# Swapping residues in a nanobody against a Fibrobacter DUF3791 protein

The target is a DUF3791 domain-containing protein from an unclassified Fibrobacter.

Target sequence: MCTAKELEFSVFVIHKLASAWGKTPAEVYAVLNDTKILDDYLIPCYDTLHTMGSEAVTAELTDFARERGVAV

Starting nanobody, numbered sequentially along the chain: QVQLQESGGGLVQAGGSLRLSCAKSGRDIIFRTMGWFRQAPGKEREFVAAIKGSEGRTNYADSVKGRFTILRDKGMNTAYLQMNSLEPEDTAVYYCAAAPVRTRDESLYEFWGQGTQVTVSS

The predicted pose of the binder on its target:
């Protein structure tokens, strides 16, 4: 179950990562979905992640994606 | 709904050992940090140990270095705190906690257990 706030935050983060990774938002979504980072991390951990600055969130997600084998 | 539950607390003589366990149940949420905090009577809750990331990097409070070891299982469902050479000053309620990010900052630990009492007698 995804609230409106979780959705809005996820879209915001996807666009930030798109800029950082040099990918389209659709490509970023596919990466986060395929790695389970979207469903098992970004959405359920909204309460903590949305309180962080966008640079900090971007860095954490980039690091996590790299741990899961993504070339970014 | 994610729940953290501590076990393994109790009464032990000074110099003794205990192993605390923290089990995660409910939703399959990925934590980037699992850690232990403790609170002695009349004192503020303090950081004890954390294990972070898939590589399992550990950090310890200075007061427990060399005596305590934090571990977790491969499934990431259970964390442990092995406590050796216990001293009366280690007497506290021990809390398991988890954070979505790599951190020692207590304010970023979103998920907390109920606590387990550890009492070290002289």
């Amino acid at each position: 179950m995804c609230t409106a706030k979780e959705l809005e935050f996820s879209v915001f983060v996807i666009h930030k990562l798109a800029s950082a990774w040099g990918k389209t938002p659709a490509e970023v979504y596919a990466v986060l979905n395929d790695t389970k980072i979207l469903d098992d991390y970004l959405i359920p951990c909204y309460d903590t992640l949305h309180t962080m600055g966008s640079e900090a969130v971007t860095a954490e997600l980039t690091d996590f994606a790299r741990e899961r084998g993504v070339a970014v | 709904q994610v729940q953290l539950q501590e076990s393994g607390g109790g009464l032990v003589q000074a110099g003794g050992s205990l192993r605390l366990s923290c089990a995660k149940s409910g939703r399959d949420i990925i934590f980037r940090t699992m850690g232990w905090f403790r609170q002695a009577p009349g004192k503020e809750r303090e950081f004890v140990a954390a294990i972070k990331g898939s590589e399992g990097r550990t950090n310890y409070a200075d007061s427990v270095k060399g005596r305590f070891t934090i571990l977790r299982d491969k499934g990431m469902n259970t964390a442990y705190l092995q406590m050796n050479s216990l001293e009366p000053e280690d007497t506290a309620v021990y809390y398991c906690a988890a954070a979505p990010v790599r951190t020692r900052d207590e304010s970023l630990y979103e998920f907390w257990g109920q606590g387990t009492q550890v009492t070290v007698s002289s």

All structures and outcomes here are computed rather than measured, so every statement about binding is a prediction from a modelled interface.

## 1. L108Y

Leu108, in the nanobody's CDR3, only grazes the target's Thr48. The swap to tyrosine is predicted to be neutral, and the starting design remains the current lead. Tyr108 makes the same glancing contact, so this position probably lies too near the rim for the ring to matter.

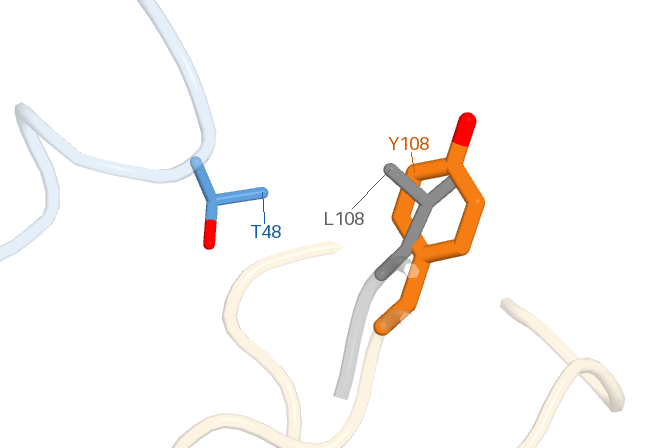
L108Y beside the target's Thr48, with the old side chain in gray, the new one in orange and target residues in blue. These views use one predicted model apiece and draw its polar contacts as dashes; only those that persist from model to model count as bonds in the text.

## 2. R32N

Arg32 in CDR1 rests against the target's Tyr41 and Phe64 and forms salt bridges with its Glu60 and Glu67. With asparagine here, the modelled interface deteriorates sharply. No reliable binding geometry emerges, plausibly because a short, neutral side chain cannot both cover the rings and pair with the acids.

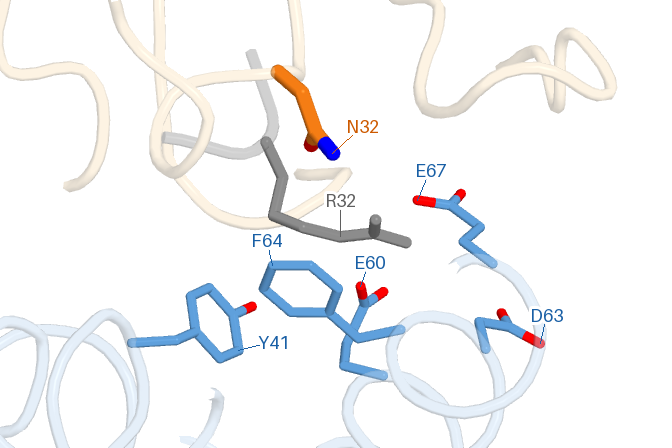
R32N with the target's Tyr41, Glu60, Asp63, Phe64 and Glu67.

## 3. R27K + R102I

Arg27 in CDR1 lies against the target's Pro44. Arg102 in CDR3 pairs with the target's Asp63 and Glu67, while its backbone hydrogen-bonds to Glu60. The double mutant ranks far lower and cannot be placed on the target with confidence. Removing a positive charge from an acidic helix is a likely cost, but the effects of the two swaps cannot be separated.

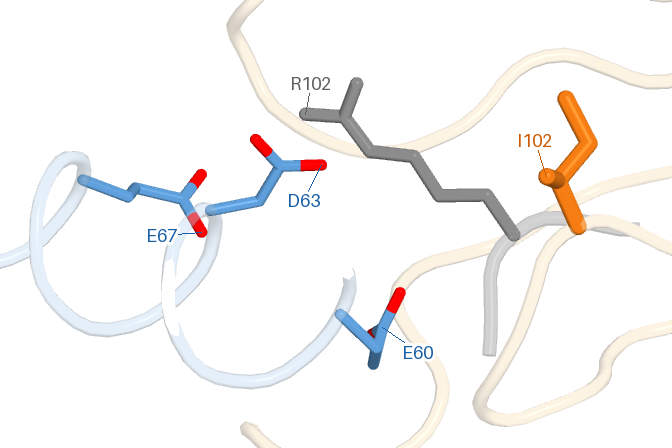
R102I with the target's Glu60, Asp63 and Glu67.

## 4. R32E + G53D

This mutant replaces Arg32, with its aromatic packing and salt bridges, and Gly53 in CDR2, which just brushes the target's Glu67. Together the swaps are predicted to be strongly deleterious, and the docking becomes uncertain. Both put carboxylates near target glutamates, so repulsion is a reasonable explanation, though either could be responsible.

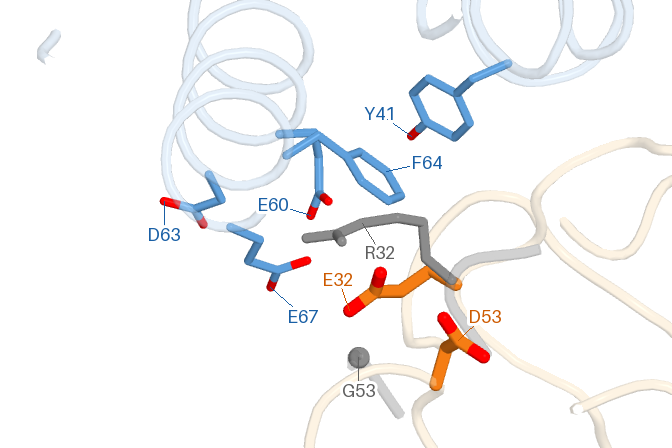
R32E + G53D with the target's Tyr41, Glu60, Asp63, Phe64 and Glu67.

## 5. D28R

Asp28 in CDR1 sits close to the target's Asp40, which carries the same charge. With arginine in its place the modelled interface improves, and this mutant becomes the current lead. Arg28 settles against Asp40. No salt bridge appears in this model, so the gain probably comes from relieving repulsion and adding some packing.

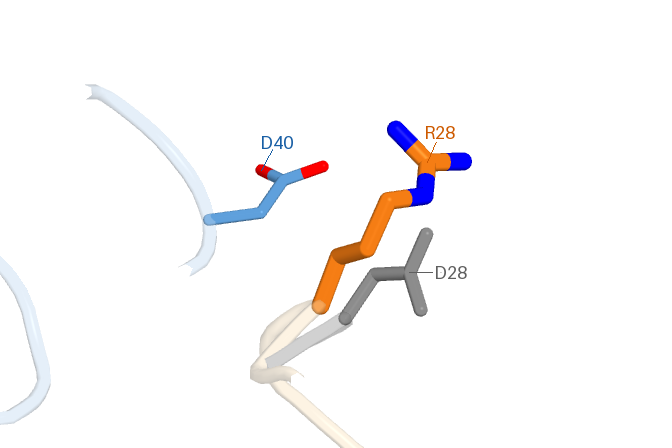
D28R next to the target's Asp40.

## 6. R32T + R102I

Both arginines face the same acidic target helix: Arg32 pairs with Glu60 and Glu67 while lying on Tyr41 and Phe64, and Arg102 pairs with Asp63. The mutant is far inferior to the current lead by the score. It has no dependable pose, presumably because neither threonine nor isoleucine can form a salt bridge, though the share of each is unknown.

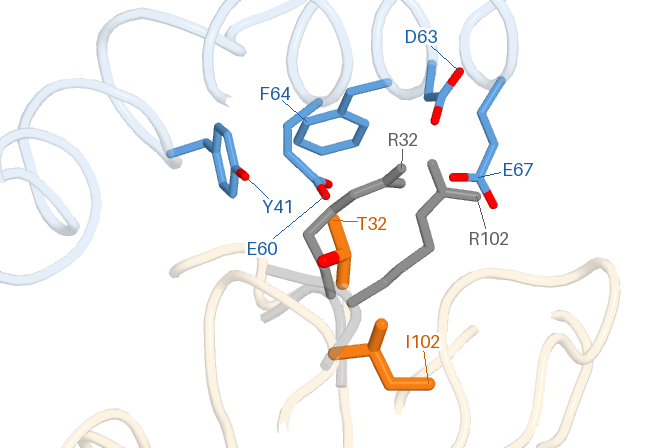
R32T + R102I with the target's Tyr41, Glu60, Asp63, Phe64 and Glu67.

## 7. E110K

Glu110 in CDR3 hydrogen-bonds to the target's Thr48 and lies near its negatively charged Asp47. Lysine here ranks better, and the swap joins D28R in the current lead. Lys110 loses the hydrogen bond and makes only light contact with Thr48. Removing an acid from beside Asp47 seems to be worth more than that bond.

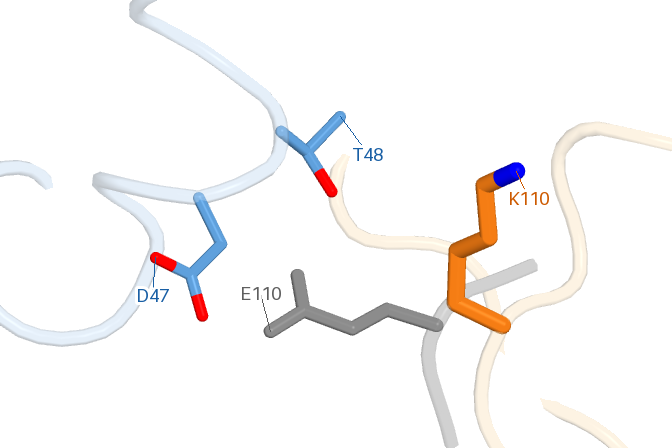
E110K with the target's Asp47 and Thr48.

## 8. R32K

In the current lead, Arg32 bridges to the target's Glu60, Asp63 and Glu67 and still lies on Tyr41 and Phe64. The lysine mutant ranks much worse. Lys32 keeps the aromatic packing but pairs only with Glu60, and the nanobody's Ser54, Val101 and Arg102 also lose contacts along that helix. Charge alone appears insufficient: arginine's broad, flat guanidinium can probably engage several carboxylates in a way that lysine's compact amine cannot.

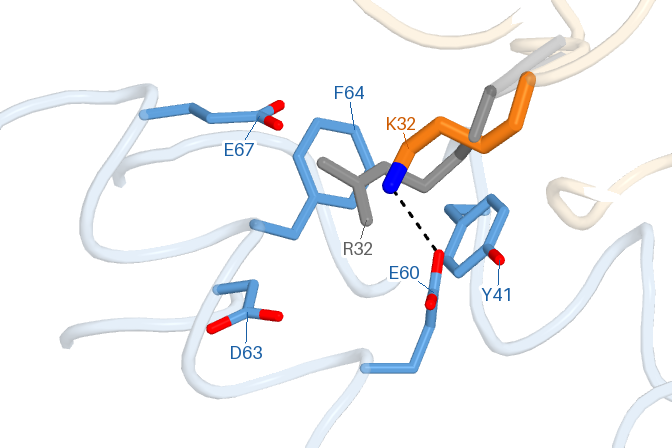
R32K with the target's Tyr41, Glu60, Asp63, Phe64 and Glu67.

## 9. R27Y

Arg27, which leans on the target's Pro44, becomes tyrosine. The swap is predicted to be highly deleterious. Although aromatic rings often stack well on proline, Tyr27 finds no lasting contact with the target. Losing a positive charge near an acidic surface may contribute, but the contacts do not fully explain so large a drop.

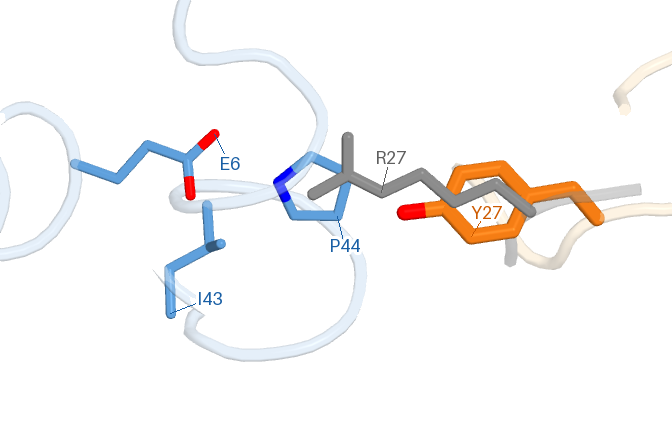
R27Y with the target's Glu6, Ile43 and Pro44.

## 10. R32I + R102K

Arg32 spans the target's aromatic pair and acidic cluster, while Arg102 pairs with Asp63 and holds Glu60 through its backbone. With both swaps, the modelled interface deteriorates markedly. Ile32 still covers Tyr41 and Phe64 but has no charge, and Lys102 makes no consistent contact. The nanobody's Lys52 picks up Glu60 and Asp63, apparently without compensating. Given the earlier single swaps at position 32, losing that arginine could be enough to explain the result, so this says little about Lys102 itself.

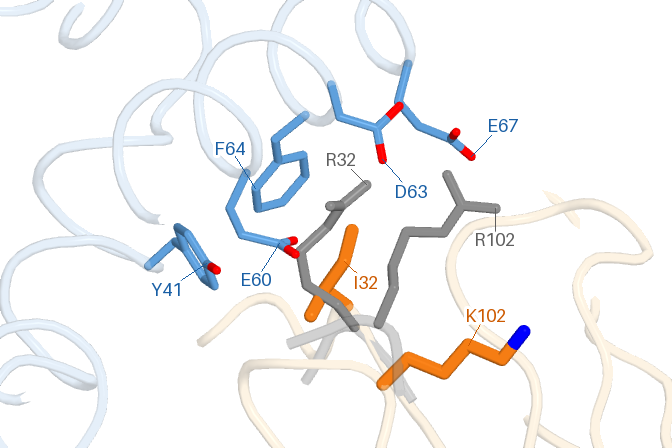
R32I + R102K with the target's Tyr41, Glu60, Asp63, Phe64 and Glu67.

## 11. R32S

Serine now takes the place of Arg32 against the target's Tyr41, Phe64 and neighbouring acids. This mutant ranks far below the current lead. Ser32 retains only a faint contact with Tyr41. The nanobody's Lys52 and Arg57 pair with Glu60 and Asp63, respectively, while Arg27, Ser54 and Arg102 lose contacts. Salt bridges from elsewhere seem a poor substitute for a side chain that also packs on the rings.

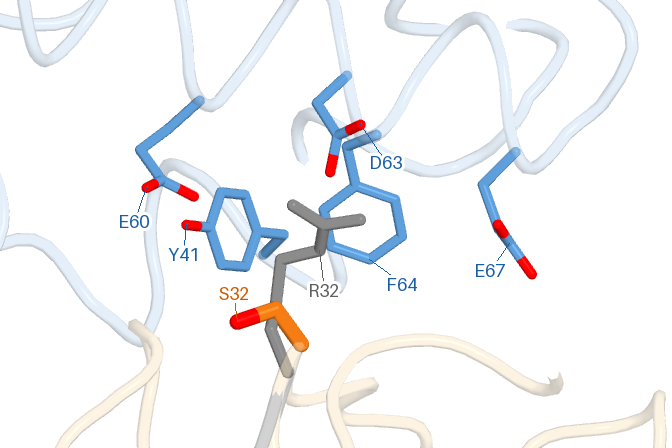
R32S with the target's Tyr41, Glu60, Asp63, Phe64 and Glu67.

## 12. P100L

Pro100 in CDR3 nestles against the target's Cys45 and Thr48, and its backbone hydrogen-bonds to Tyr41. Leucine proves far inferior by the score. Leu100 preserves these contacts, but in CDR1 Ile29 leaves the target's Pro44 and Ile30 loses its backbone hydrogen bond to Asp40. The bulkier side chain, or the loss of proline's rigidity, may shift how the neighbouring loop sits.

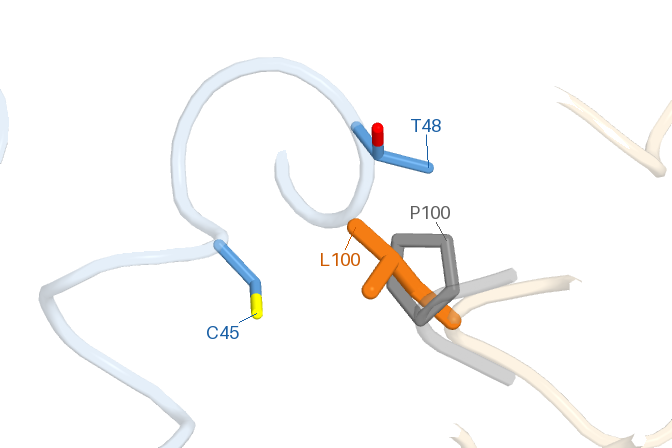
P100L with the target's Cys45 and Thr48.

## 13. I29P + I30T

In CDR1, Ile29 touches the target's Pro44, while Ile30 lies against Asp40 and Phe64 and shares a backbone-to-backbone hydrogen bond with Asp40. The pair of swaps is predicted to be beneficial, and both enter the current lead.

Pro29 now meets the target's Cys45. Thr30 keeps the backbone bond, adds a side-chain hydrogen bond to the Asp40 backbone, and packs against Tyr41 and Phe64. The nanobody's Arg27 trades Pro44 for a salt bridge with Asp40, and Arg28 bonds to the backbone of Asp39, although Ser54 loses its hydrogen bonds to Glu67. Proline may stiffen the loop while threonine adds a polar anchor, but neither can be credited alone.

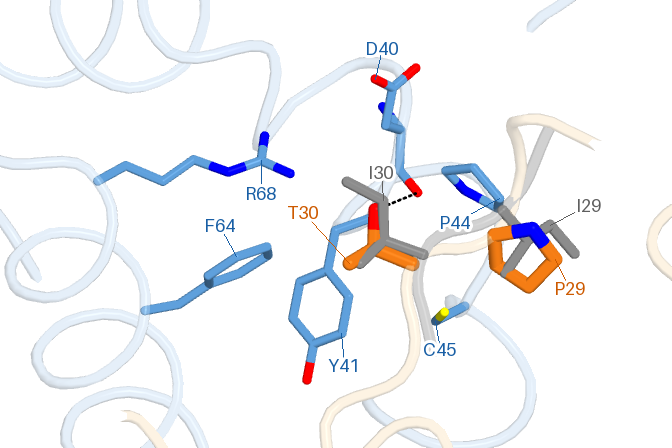
I29P + I30T with the target's Asp40, Tyr41, Pro44, Cys45, Phe64 and Arg68.

## 14. R28D

Arg28 now lies across the target's Asp39, Asp40 and Pro44, forming a salt bridge with Asp40 and a hydrogen bond to the Asp39 backbone. Restoring the original aspartate makes the design rank much lower. Asp28 has no persistent contact, and neighbouring Arg27 also lets go of Asp40. As with the opposite swap, the inference is that these target aspartates favor a positive partner and repel a negative one.

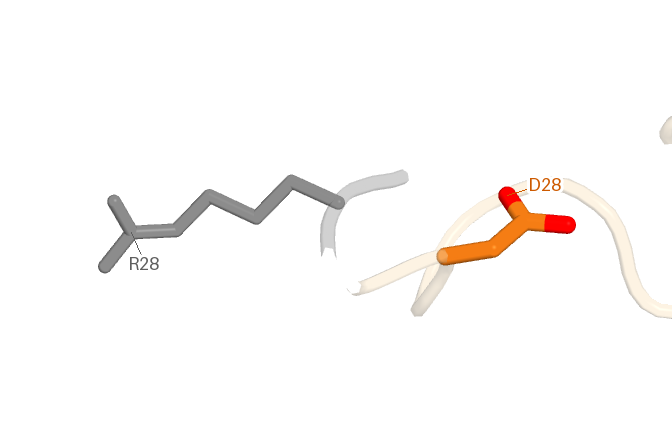
R28D, with the old binder laid onto the new pose and no target residue close enough to be drawn.

## 15. R32H

Arg32, still paired with the target's Glu60, Asp63 and Glu67 and resting on Tyr41 and Phe64, is swapped for histidine. The modelled interface deteriorates severely. His32 touches Phe64 and hydrogen-bonds to Glu67 but forms no salt bridge, and Arg27, Arg28 and Thr30 each give up a contact. Histidine is flat like guanidinium, yet shorter and mostly uncharged, which probably keeps it from tying the acids together.

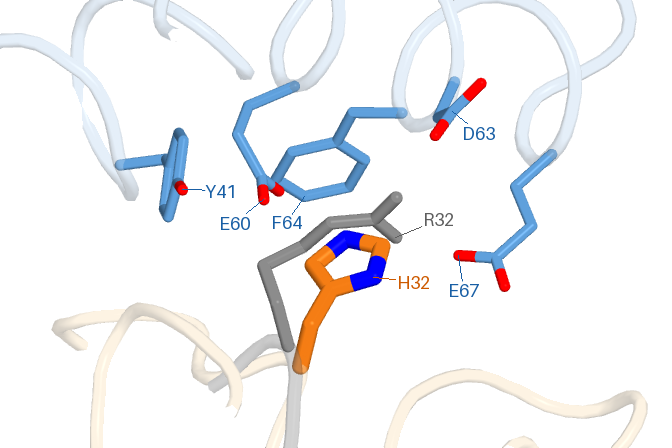
R32H with the target's Tyr41, Glu60, Asp63, Phe64 and Glu67.

## 16. R102N

In the current lead, Arg102 packs and pairs with the target's Glu60 and Asp63. It also hydrogen-bonds to the Ala59 backbone and, through its own backbone, to Glu60. The asparagine mutant ranks worse. Asn102 makes no stable contact, the nanobody's Lys52 takes up Glu60, and the CDR1 contacts shuffle. Asparagine likely lacks the reach and charge to hold this part of the helix.

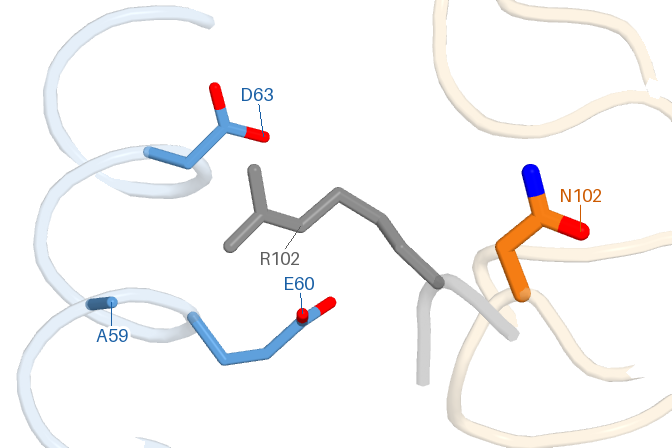
R102N with the target's Ala59, Glu60 and Asp63.

## 17. R102K

The same Arg102, engaged with the target's Ala59, Glu60 and Asp63, is changed to lysine. This mutant is superior by the score and becomes the current lead. Lys102 keeps the backbone bond to Glu60 and pairs with Asp63 and Glu67. Meanwhile, Arg32 gains a hydrogen bond to the Glu60 backbone, and the Ser54 backbone bonds to Glu67 again.

The slimmer lysine may let Arg32 settle better on the helix they share. Lys102 made no steady contact in the earlier mutant with Ile32, so its benefit may depend on Arg32, or on the CDR1 swaps adopted since.

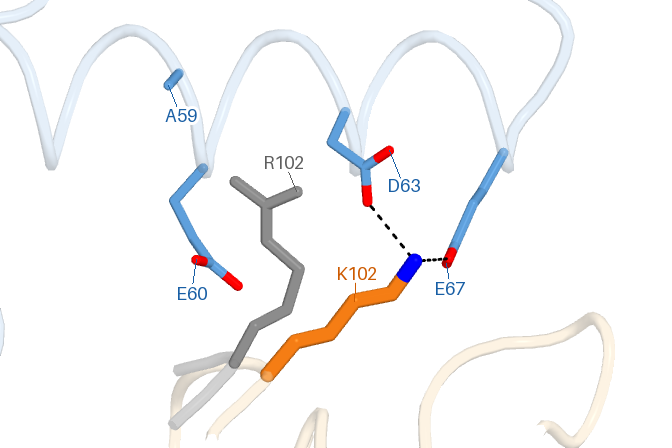
R102K with the target's Ala59, Glu60, Asp63 and Glu67.

## 18. P100R

Pro100, seated on the target's Cys45 and Thr48 with its backbone bonded to Tyr41, is replaced by arginine. The swap is predicted to be very deleterious. The nanobody adopts a different pose, in which Arg100 contacts the target's Tyr41, Phe64, Glu60 and Glu67, the site Arg32 occupies in the current lead. As with leucine, a larger, more flexible residue seems to unsettle the fit, even when it finds good partners of its own.

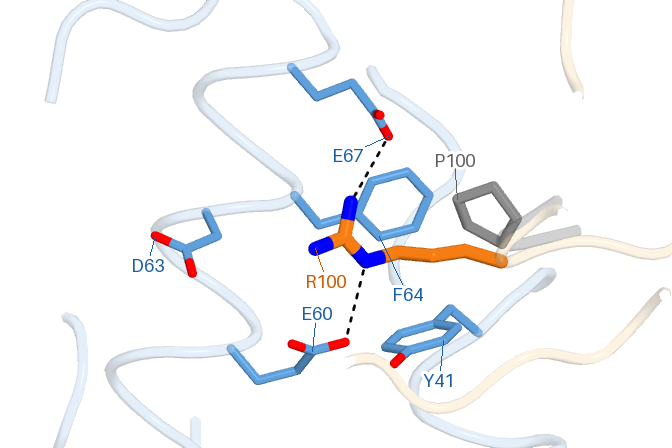
P100R with the target's Tyr41, Glu60, Asp63, Phe64 and Glu67, the old binder laid onto the new pose.

## The resulting design

The best design overall is the mutant from trial 17, which carries D28R + I29P + I30T + R102K + E110K. It ranks far higher than the starting nanobody, and its interface is predicted with confidence.

Final sequence: QVQLQESGGGLVQAGGSLRLSCAKSGRRPTFRTMGWFRQAPGKEREFVAAIKGSEGRTNYADSVKGRFTILRDKGMNTAYLQMNSLEPEDTAVYYCAAAPVKTRDESLYKFWGQGTQVTVSS

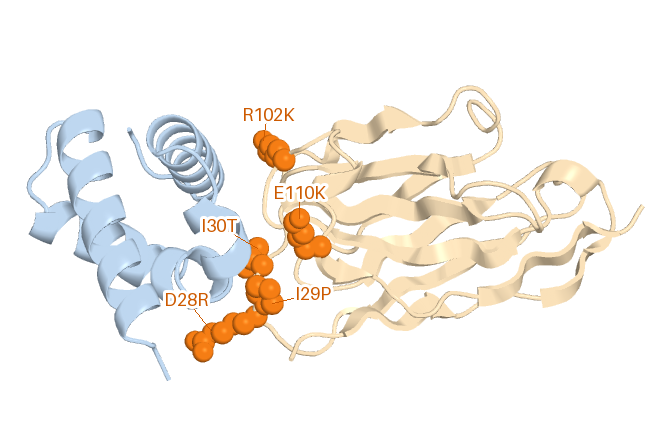
The final complex, with the target in pale blue, the nanobody in pale orange and side chains that differ from the start as orange spheres.

## What this target wants from a binder

The predictions favor well-placed positive charge around a compact packing core. At its centre is the nanobody's Arg32, which covers the target's Tyr41 and Phe64 while pairing with Glu60, Asp63 and Glu67. Every mutant lacking it ranks far lower, even the one with lysine. Beside it, position 102 favors a long, positive side chain, with lysine ahead of arginine in the final setting.

Near the target's Asp39 and Asp40, the models favor arginine at nanobody positions 27 and 28, followed by Pro29 and Thr30 as a pair, with the backbone of residue 30 bonded to Asp40. In CDR3, they favor the compact Pro100 against the target's Cys45 and Thr48. Val101 packs on Met52 and Glu60, though it was never varied, and position 108 accepts leucine or tyrosine.

The predictions disfavor acids at nanobody positions 28 and 110, which lie near target aspartates, as well as tyrosine at 27 and bulky replacements for Pro100. Positive charge is no general remedy: Lys32 and Arg100 suggest that it helps only when the side chain's shape also suits the site.